The target is a LytR/AlgR family response regulator transcription factor from Runella, possibly just one domain of it. The site is built around strands carrying Q75 to S79, L84, G88 and R90, with a short helix and a couple of loops alongside. The binder is a nanobody, numbered sequentially along its chain rather than by an antibody scheme.

Target sequence: MKVLPPPAWPLRADPSVPIHKIVYFEGASNYTILRFADGTKTVCSKTLKRFEECLPAEEFVRINKTYLIRRDYIQTHLSKSEILLQNGLRLKVARRRKV

Starting nanobody: QVQLVESGGGLVQAGGSLRLSCVVSGSTLDNYLPGWYRQAPGKQRELVAAITAEGTPSYVDSVKGRFTISKDNAKKTVYLQMNSLKPEDTADYFCNLKNVYKLNSDVWGQGTQVTVSS

A model of the two together, with the target as the first chain:
């Protein structure tokens, strides 16, 4: 599956960010951490909502206030309220979210 | 070439225990998320348990408190201790390695059958 830069991508001025390698986004107050498949990260001063709005819902899913996850990076649901990522990270799914 | 060989399956009465082993050859366990999956006849393969390189286990709800995943890095072996077995645990059990730094990087064993009689 290939990911092209969507319209209004918040990092439009920085074409070096490899969107297809992003596995999840982590919101932290007034910034967002972009996590890549190889374990590296980039910090961006845009909100998590800004990224969620421009990414395809069939490829990325918002699971709670903090995390926007690439669907292919979800290994499984451990329960109705918890998922396991391919790197072993366990994350809570908010009751109002459907994954 | 990485290869996984499962063992320890068999027939057991409900309430009994089994210990599954998965021996890894052709690589160390470094950089992998080892896991056990199971597949009952006519059902999709599902994760049962996974363990991080640091040793943190994760379990699906249906096996929490009954199953324990562990590993021995020196022996390149992953274990699944299954206690308080139920007929619904009957399935083929598969060992899996997933490279945590690569997308879509699963390596699978051939499986070992577990049958739990009532």
């Amino acid at each position: 599956m290939k990911v092209l830069p969507p319209p209004a991508w918040p990092l439009r001025a920085d074409p070096s960010v490899p969107i297809h390698k992003i596995v999840y986004f982590e919101g932290a107050s007034n910034y967002t951490i972009l996590r890549f498949a190889d374990g590296t990260k980039t910090v961006c001063s845009k909100t998590l909502k800004r990224f969620e709005e421009c990414l395809p819902a069939e490829e990325f899913v918002r699971i709670n206030k903090t995390y926007l996850i690439r669907r292919d990076y979800i290994q499984t649901h451990l329960s109705k309220s918890e998922i396991l990522l391919q790197n072993g990270l366990r994350l809570k799914v908010a009751r109002r979210r459907k994954v | 070439q990485v290869q996984l060989v499962e063992s320890g399956g068999g027939l057991v009465q409900a309430g009994g225990s089994l210990r599954l082993s998965c021996v890894v050859s052709g690589s160390t366990l470094d950089n992998y998320l080892p896991g056990w999956y199971r597949q009952a006849p006519g059902k999709q393969r599902e994760l049962v348990a996974a363990i991080t390189a640091e040793g943190t286990p994760s379990y699906v709800d249906s096996v929490k408190g009954r199953f324990t995943i562990s590993k021995d890095n020196a022996k390149k072996t992953v274990y699944l201790q299954m206690n308080s077995l139920k007929p619904e645990d009957t399935a083929d059990y598969f060992c899996n390695l997933k490279n945590v730094y690569k997308l879509n990087s699963d390596v699978w064993g051939q499986g070992t059958q577990v049958t739990v009689s009532s």

Every structure and binding outcome here is computed, not measured. At the start, the nanobody's framework hydrogen bonds to the target's Q75 and L78, CDR2 lies against target L78, L84 and R90, and CDR3 reaches target D38, Y73 and Q86. Each trial mutates the nanobody and is compared with the parent sequence, the best design so far.

In trial 1, what is the impact of S58->A, Y59->G and L103->P? In CDR2, S58 rests against target L78, L84 and R90, while Y59 grazes L78. In CDR3, L103 contacts target A37 and Y73.

Result: Predicted binding strength drops sharply, and no reliable pose emerges. Glycine loosens a backbone and proline constrains it, so either loop might be disturbed, but no one mutation can be blamed.

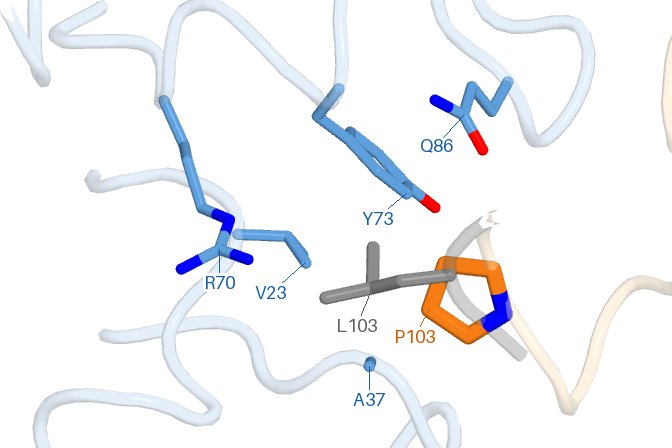
L103->P overlaid on the parent's pose near target A37 and Y73, with the old side chain gray, the new one orange and target residues blue. In every panel, a dashed line is a polar contact in that particular model; the text follows the consensus of the predictions, so the two can differ.

Would trial 2's K98->S, Y101->M and L103->F hurt binding? All sit in CDR3, where K98 meets target Q75 and Q86, Y101 meets D38 and G39, and L103 meets A37 and Y73.

Result: Yes, they are predicted to hurt badly, leaving the binding mode uncertain. Replacing three contact residues together may remove too much of the loop's fit.

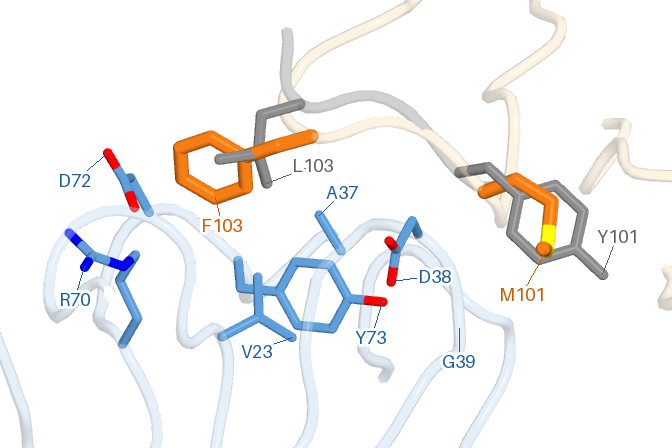
L103->F and Y101->M beside target A37, D38, G39 and Y73.

Is S58->L alone, in trial 3, a neutral change? This serine sits among the target's L78, L84 and R90.

Result: No, it is predicted to be very detrimental, with no convincing complex. Two target leucines might seem to invite a third, but the space probably suits only a small side chain.

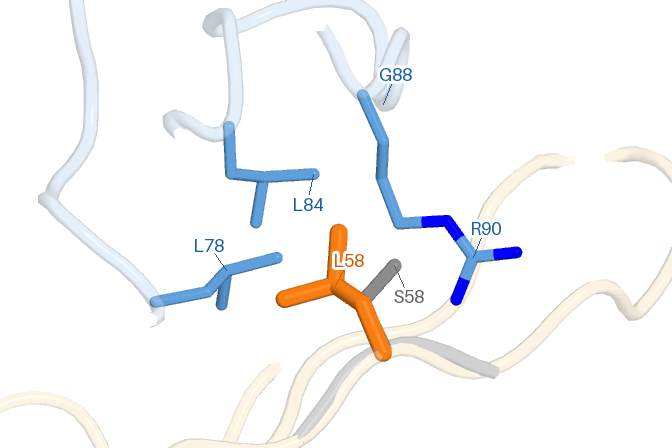
S58->L overlaid on the parent's pose among target L78, L84 and R90.

Is trial 4, Y101->K, likely to gain or lose affinity? The tyrosine lies against the target's D38 and G39.

Result: It is predicted to gain affinity, and becomes the parent sequence. K101 keeps only the contact with target D38, and the binder's V60 slips off target L78. A flexible polar side chain may suit this acidic loop better than an aromatic ring, though no salt bridge is evident.

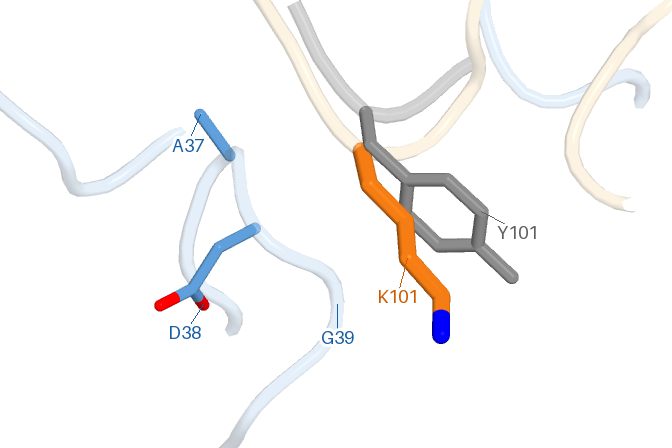
Y101->K beside target A37, D38 and G39.

In trial 5, what do Y59->K and V100->I do to binding? Y59 only brushes target L78, and V100 in CDR3 leans on target N87.

Result: Modelled binding weakens greatly, and the nanobody finds no dependable placement. The contacts don't explain so large an effect, though Y59 might support the nanobody's own structure.

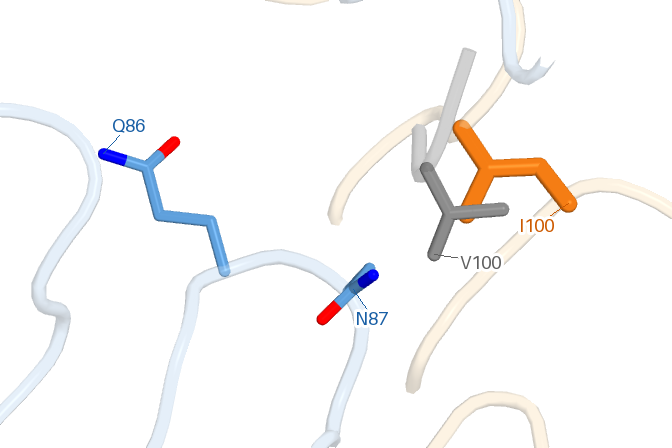
V100->I overlaid on the parent's pose near target Q86 and N87.

Would L33->H hurt in trial 6? In the parent sequence, this CDR1 leucine touches the target's N87 and G88.

Result: No, the prediction shows no real effect, and the parent sequence stays. H33 hydrogen bonds to the backbone of target N87, and the binder's V60 regains target L78. These gains may be offset as the binder's S58, V100 and L103 lose contact with target R90, N87 and A37, respectively.

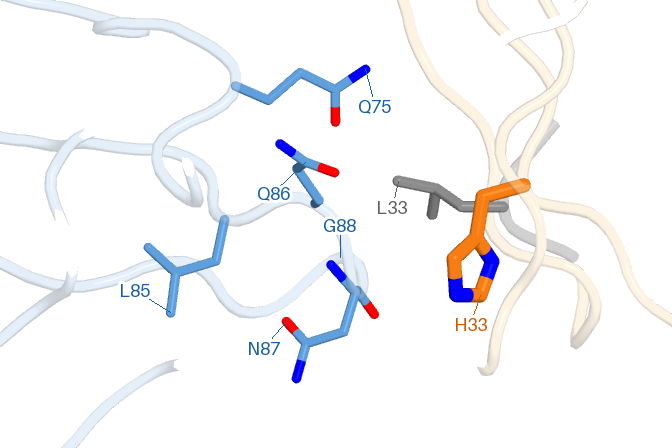
L33->H beside target Q86, N87 and G88.

Is trial 7's A50->F neutral for binding? This CDR2 alanine hardly reaches target L84.

Result: No, it is predicted to be strongly detrimental, and no trustworthy pose is found. One inference is that the interface, as this parent sequence arranges it, cannot accommodate the ring.

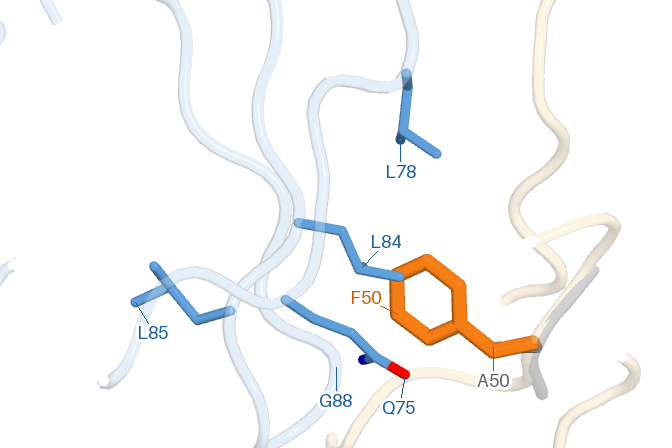
A50->F overlaid on the parent's pose near target Q75, L84 and G88.

Does trial 8 gain or lose affinity with K98->V, V100->P and L103->F? K98 contacts target Q75 and Q86, V100 contacts N87, and L103 contacts A37 and Y73.

Result: It is expected to lose a great deal, with its pose unresolved. Valine lacks lysine's reach and polar tip for the two target glutamines, although the proline or phenylalanine could equally be responsible.

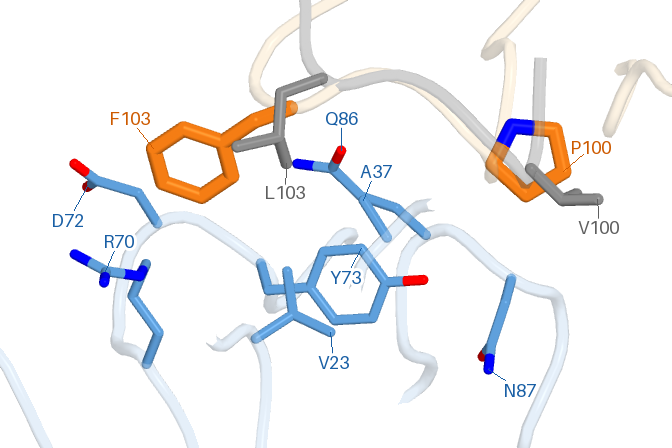
L103->F and V100->P near target A37, Y73, Q86 and N87.

How does T52->N affect binding in trial 9? This CDR2 threonine sits against the target's G88.

Result: Predicted binding strength falls steeply, without a credible pose. Glycine lets a partner approach the backbone closely, and threonine's compact, branched shape may fit there better than a longer amide.

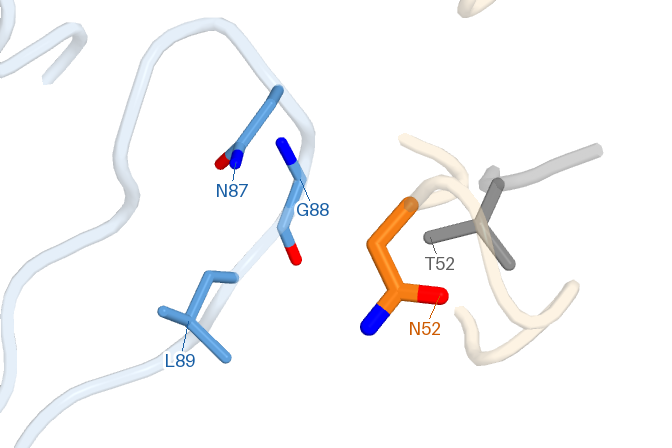
T52->N overlaid on the parent's pose beside target N87, G88 and L89.

Would K102->I and L103->P hurt in trial 10? In CDR3, K102 skims target A37, while L103 rests on A37 and Y73.

Result: Yes, they are predicted to hurt severely. I102 makes no lasting contact, and P103 keeps target A37 but loses Y73. Proline is plausibly too short to reach that aromatic ring, though its effect isn't isolated.

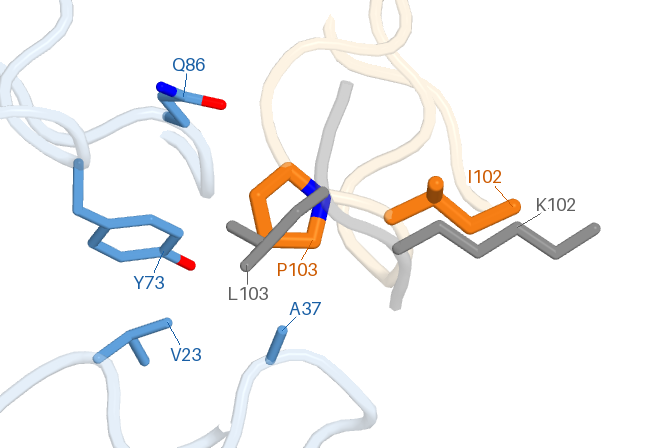
L103->P and K102->I near target A37 and Y73.

Is trial 11, with Y59->Q, V100->S and L103->T, neutral? Y59 grazes target L78, V100 touches N87, and L103 lies on A37 and Y73.

Result: No, the model finds it highly detrimental, and the nanobody docks differently. Q59 and S100 form hydrogen bonds involving backbone atoms with target R90 and Q86, respectively, while T103 moves to target R71 and D72. These polar contacts apparently cannot make up for the original fit.

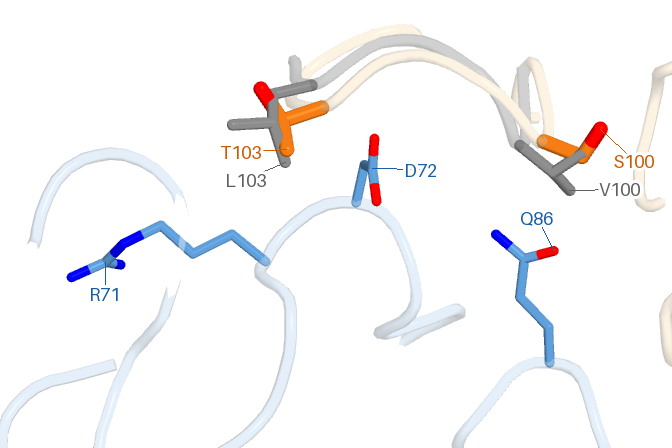
L103->T and V100->S near target R71, D72 and Q86, with the parent overlaid on the new pose.

Are Y59->D and K101->R, in trial 12, likely to raise or lower affinity? Y59 has slight contact with target L78, and K101 sits against target D38.

Result: Predicted affinity is far lower, and no clear pose survives. Arginine preserves the positive charge, which casts suspicion on the aspartate, but the two mutations are not separated.

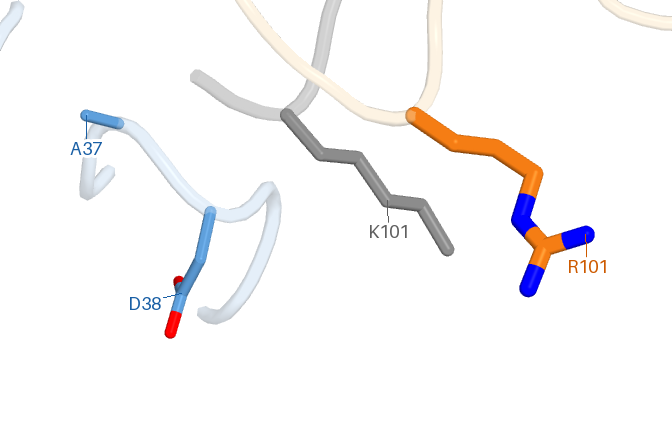
K101->R near target A37 and D38.

What is the impact of K101->N in trial 13? The lysine's one partner is the target's D38.

Result: Predicted binding strength is essentially unaffected, so K101 stays. N101 also contacts target D38. Since a neutral amide does about as well, lysine's edge over tyrosine probably owes more to shape or polarity than to charge.

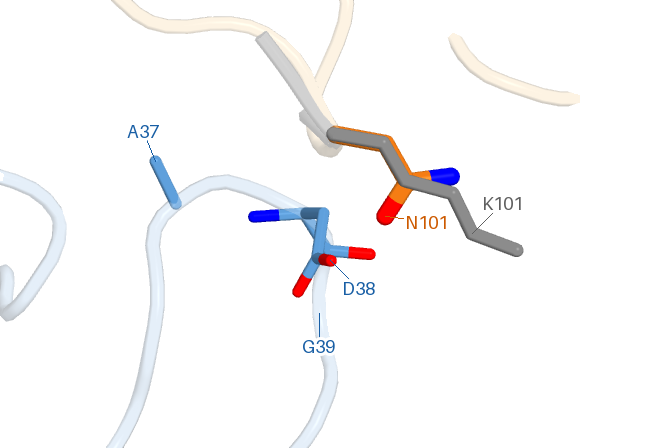
K101->N beside target A37, D38 and G39.

Would trial 14's L33->H, K98->R and L103->M hurt? L33 touches target N87 and G88, K98 lies against Q75 and Q86, and L103 against A37 and Y73.

Result: No, they are predicted to help, and all three enter the parent sequence. H33 touches target N87. R98 keeps both glutamine contacts and adds a hydrogen bond to target Q86, while M103 lies along target R70, D72 and Y73.

Elsewhere in the binder, N104 gains side-chain and backbone hydrogen bonds with target Q86, V60 returns to target L78, V100 leaves target N87, and S58 trades its packing against target R90 for a hydrogen bond. Because L33->H was neutral alone, the richer network around target Q86 is a plausible explanation, but the credit belongs to the combination.

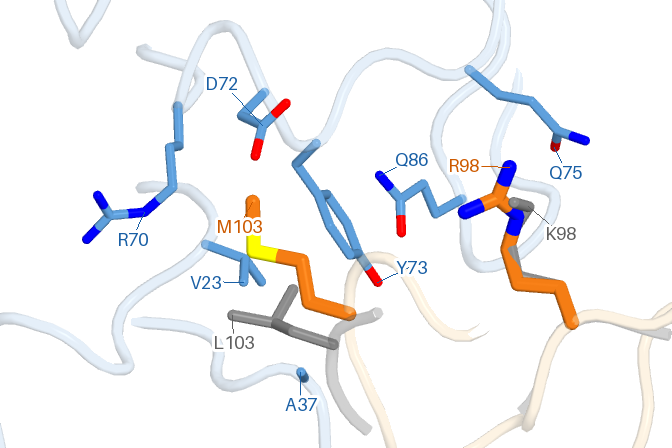
L103->M and K98->R among target R70, D72, Y73, Q75 and Q86.

Are H33->T and Y59->F neutral in trial 15? H33 leans on target N87, and Y59 just reaches target L78.

Result: No, a large loss is predicted. T33 only brushes target Q86 and N87, F59 still grazes L78, and the binder's L47 loses a contact with target Q75. Threonine may be too short for position 33, though the missing tyrosine hydroxyl could also matter.

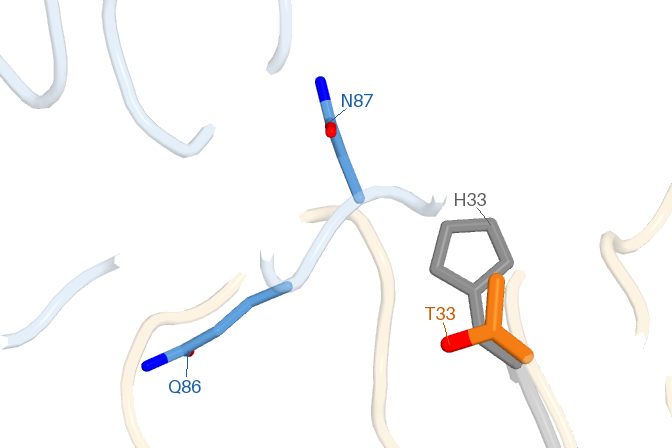
H33->T beside target Q86 and N87.

Does trial 16 gain or lose affinity with S58->K and R98->G? S58 contacts target L78 and L84 and hydrogen bonds to R90. R98 contacts target Q75 and hydrogen bonds to Q86.

Result: It is predicted to lose heavily, with no settled pose. Lysine would bring bulk and positive charge next to target R90, and glycine removes the side chain serving both glutamines. Either could be enough.

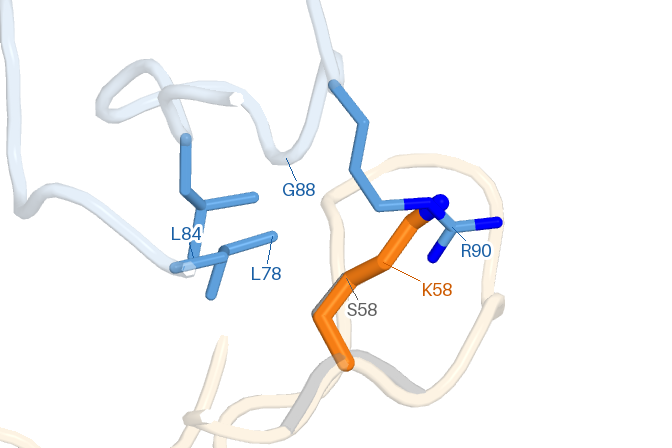
S58->K overlaid on the parent's pose among target L78, L84 and R90.

In trial 17, what is the impact of A50->F and D106->Q? A50 scarcely touches target L84, and D106 in CDR3 has no persistent target contact.

Result: Predicted binding strength increases, and both mutations are kept. F50 nestles against target Q75, L84 and G88, while the binder's L47 gives up target Q75. Q106 still makes no lasting contact. The same phenylalanine fares badly in trial 7, so its fit seems to depend on trial 14's mutations, on D106->Q, or on both.

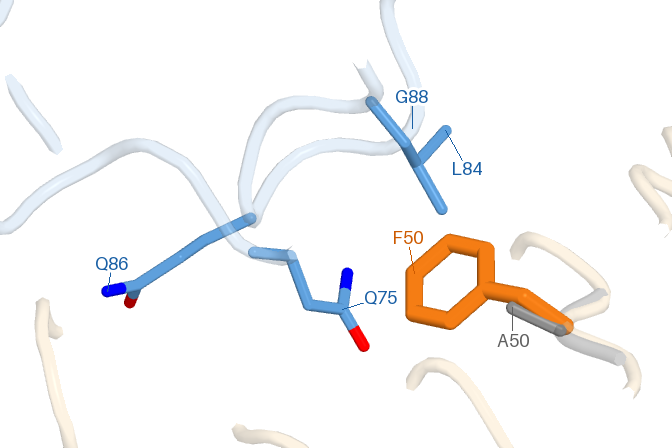
A50->F against target Q75, L84 and G88.

That variant is the best design overall. It carries L33->H, A50->F, K98->R, Y101->K, L103->M and D106->Q, and is predicted to bind far better than the start, with a confidently modelled interface.

Final nanobody: QVQLVESGGGLVQAGGSLRLSCVVSGSTLDNYHPGWYRQAPGKQRELVAFITAEGTPSYVDSVKGRFTISKDNAKKTVYLQMNSLKPEDTADYFCNLRNVKKMNSQVWGQGTQVTVSS

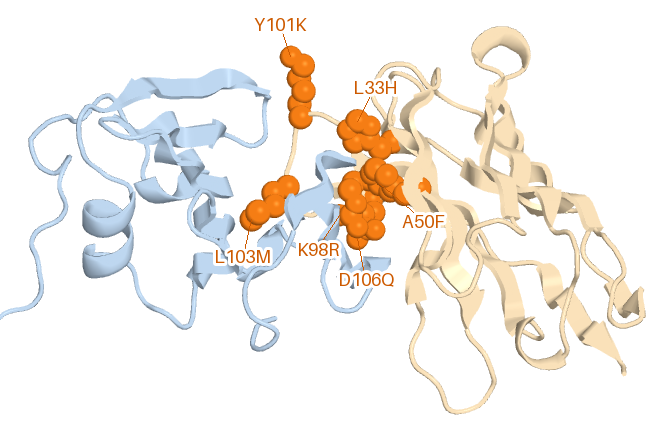
The final complex, with the target pale blue, the binder pale orange and the side chains that differ from the start as orange spheres.

So what does this target want? The predictions favor a binder that retains its original anchors: Y37 hydrogen bonding to target Q75, L47 on target T76, V60 on target L78, and backbone hydrogen bonds from P57 to target R90 and D61 to target L78. In CDR2, they favor a small serine at 58 and a compact threonine at 52. An aromatic ring at 50 can cover target L84 and G88, but is favored only alongside the other final mutations.

Around target Q86 and N87, the models prefer polar partners: a long hydrogen bond donor such as arginine at 98, an amide at 104, and histidine at 33, where leucine also serves in an earlier parent sequence. Position 101 accepts lysine or asparagine against target D38, and 103 appears to suit a long, flexible hydrophobic side chain reaching target Y73.

The predictions argue against bulk at 58 and asparagine at 52. Shortening 98, putting proline in CDR3 and replacing Y59 also accompany large predicted losses every time, though always with other mutations, so these are cautions rather than isolated effects.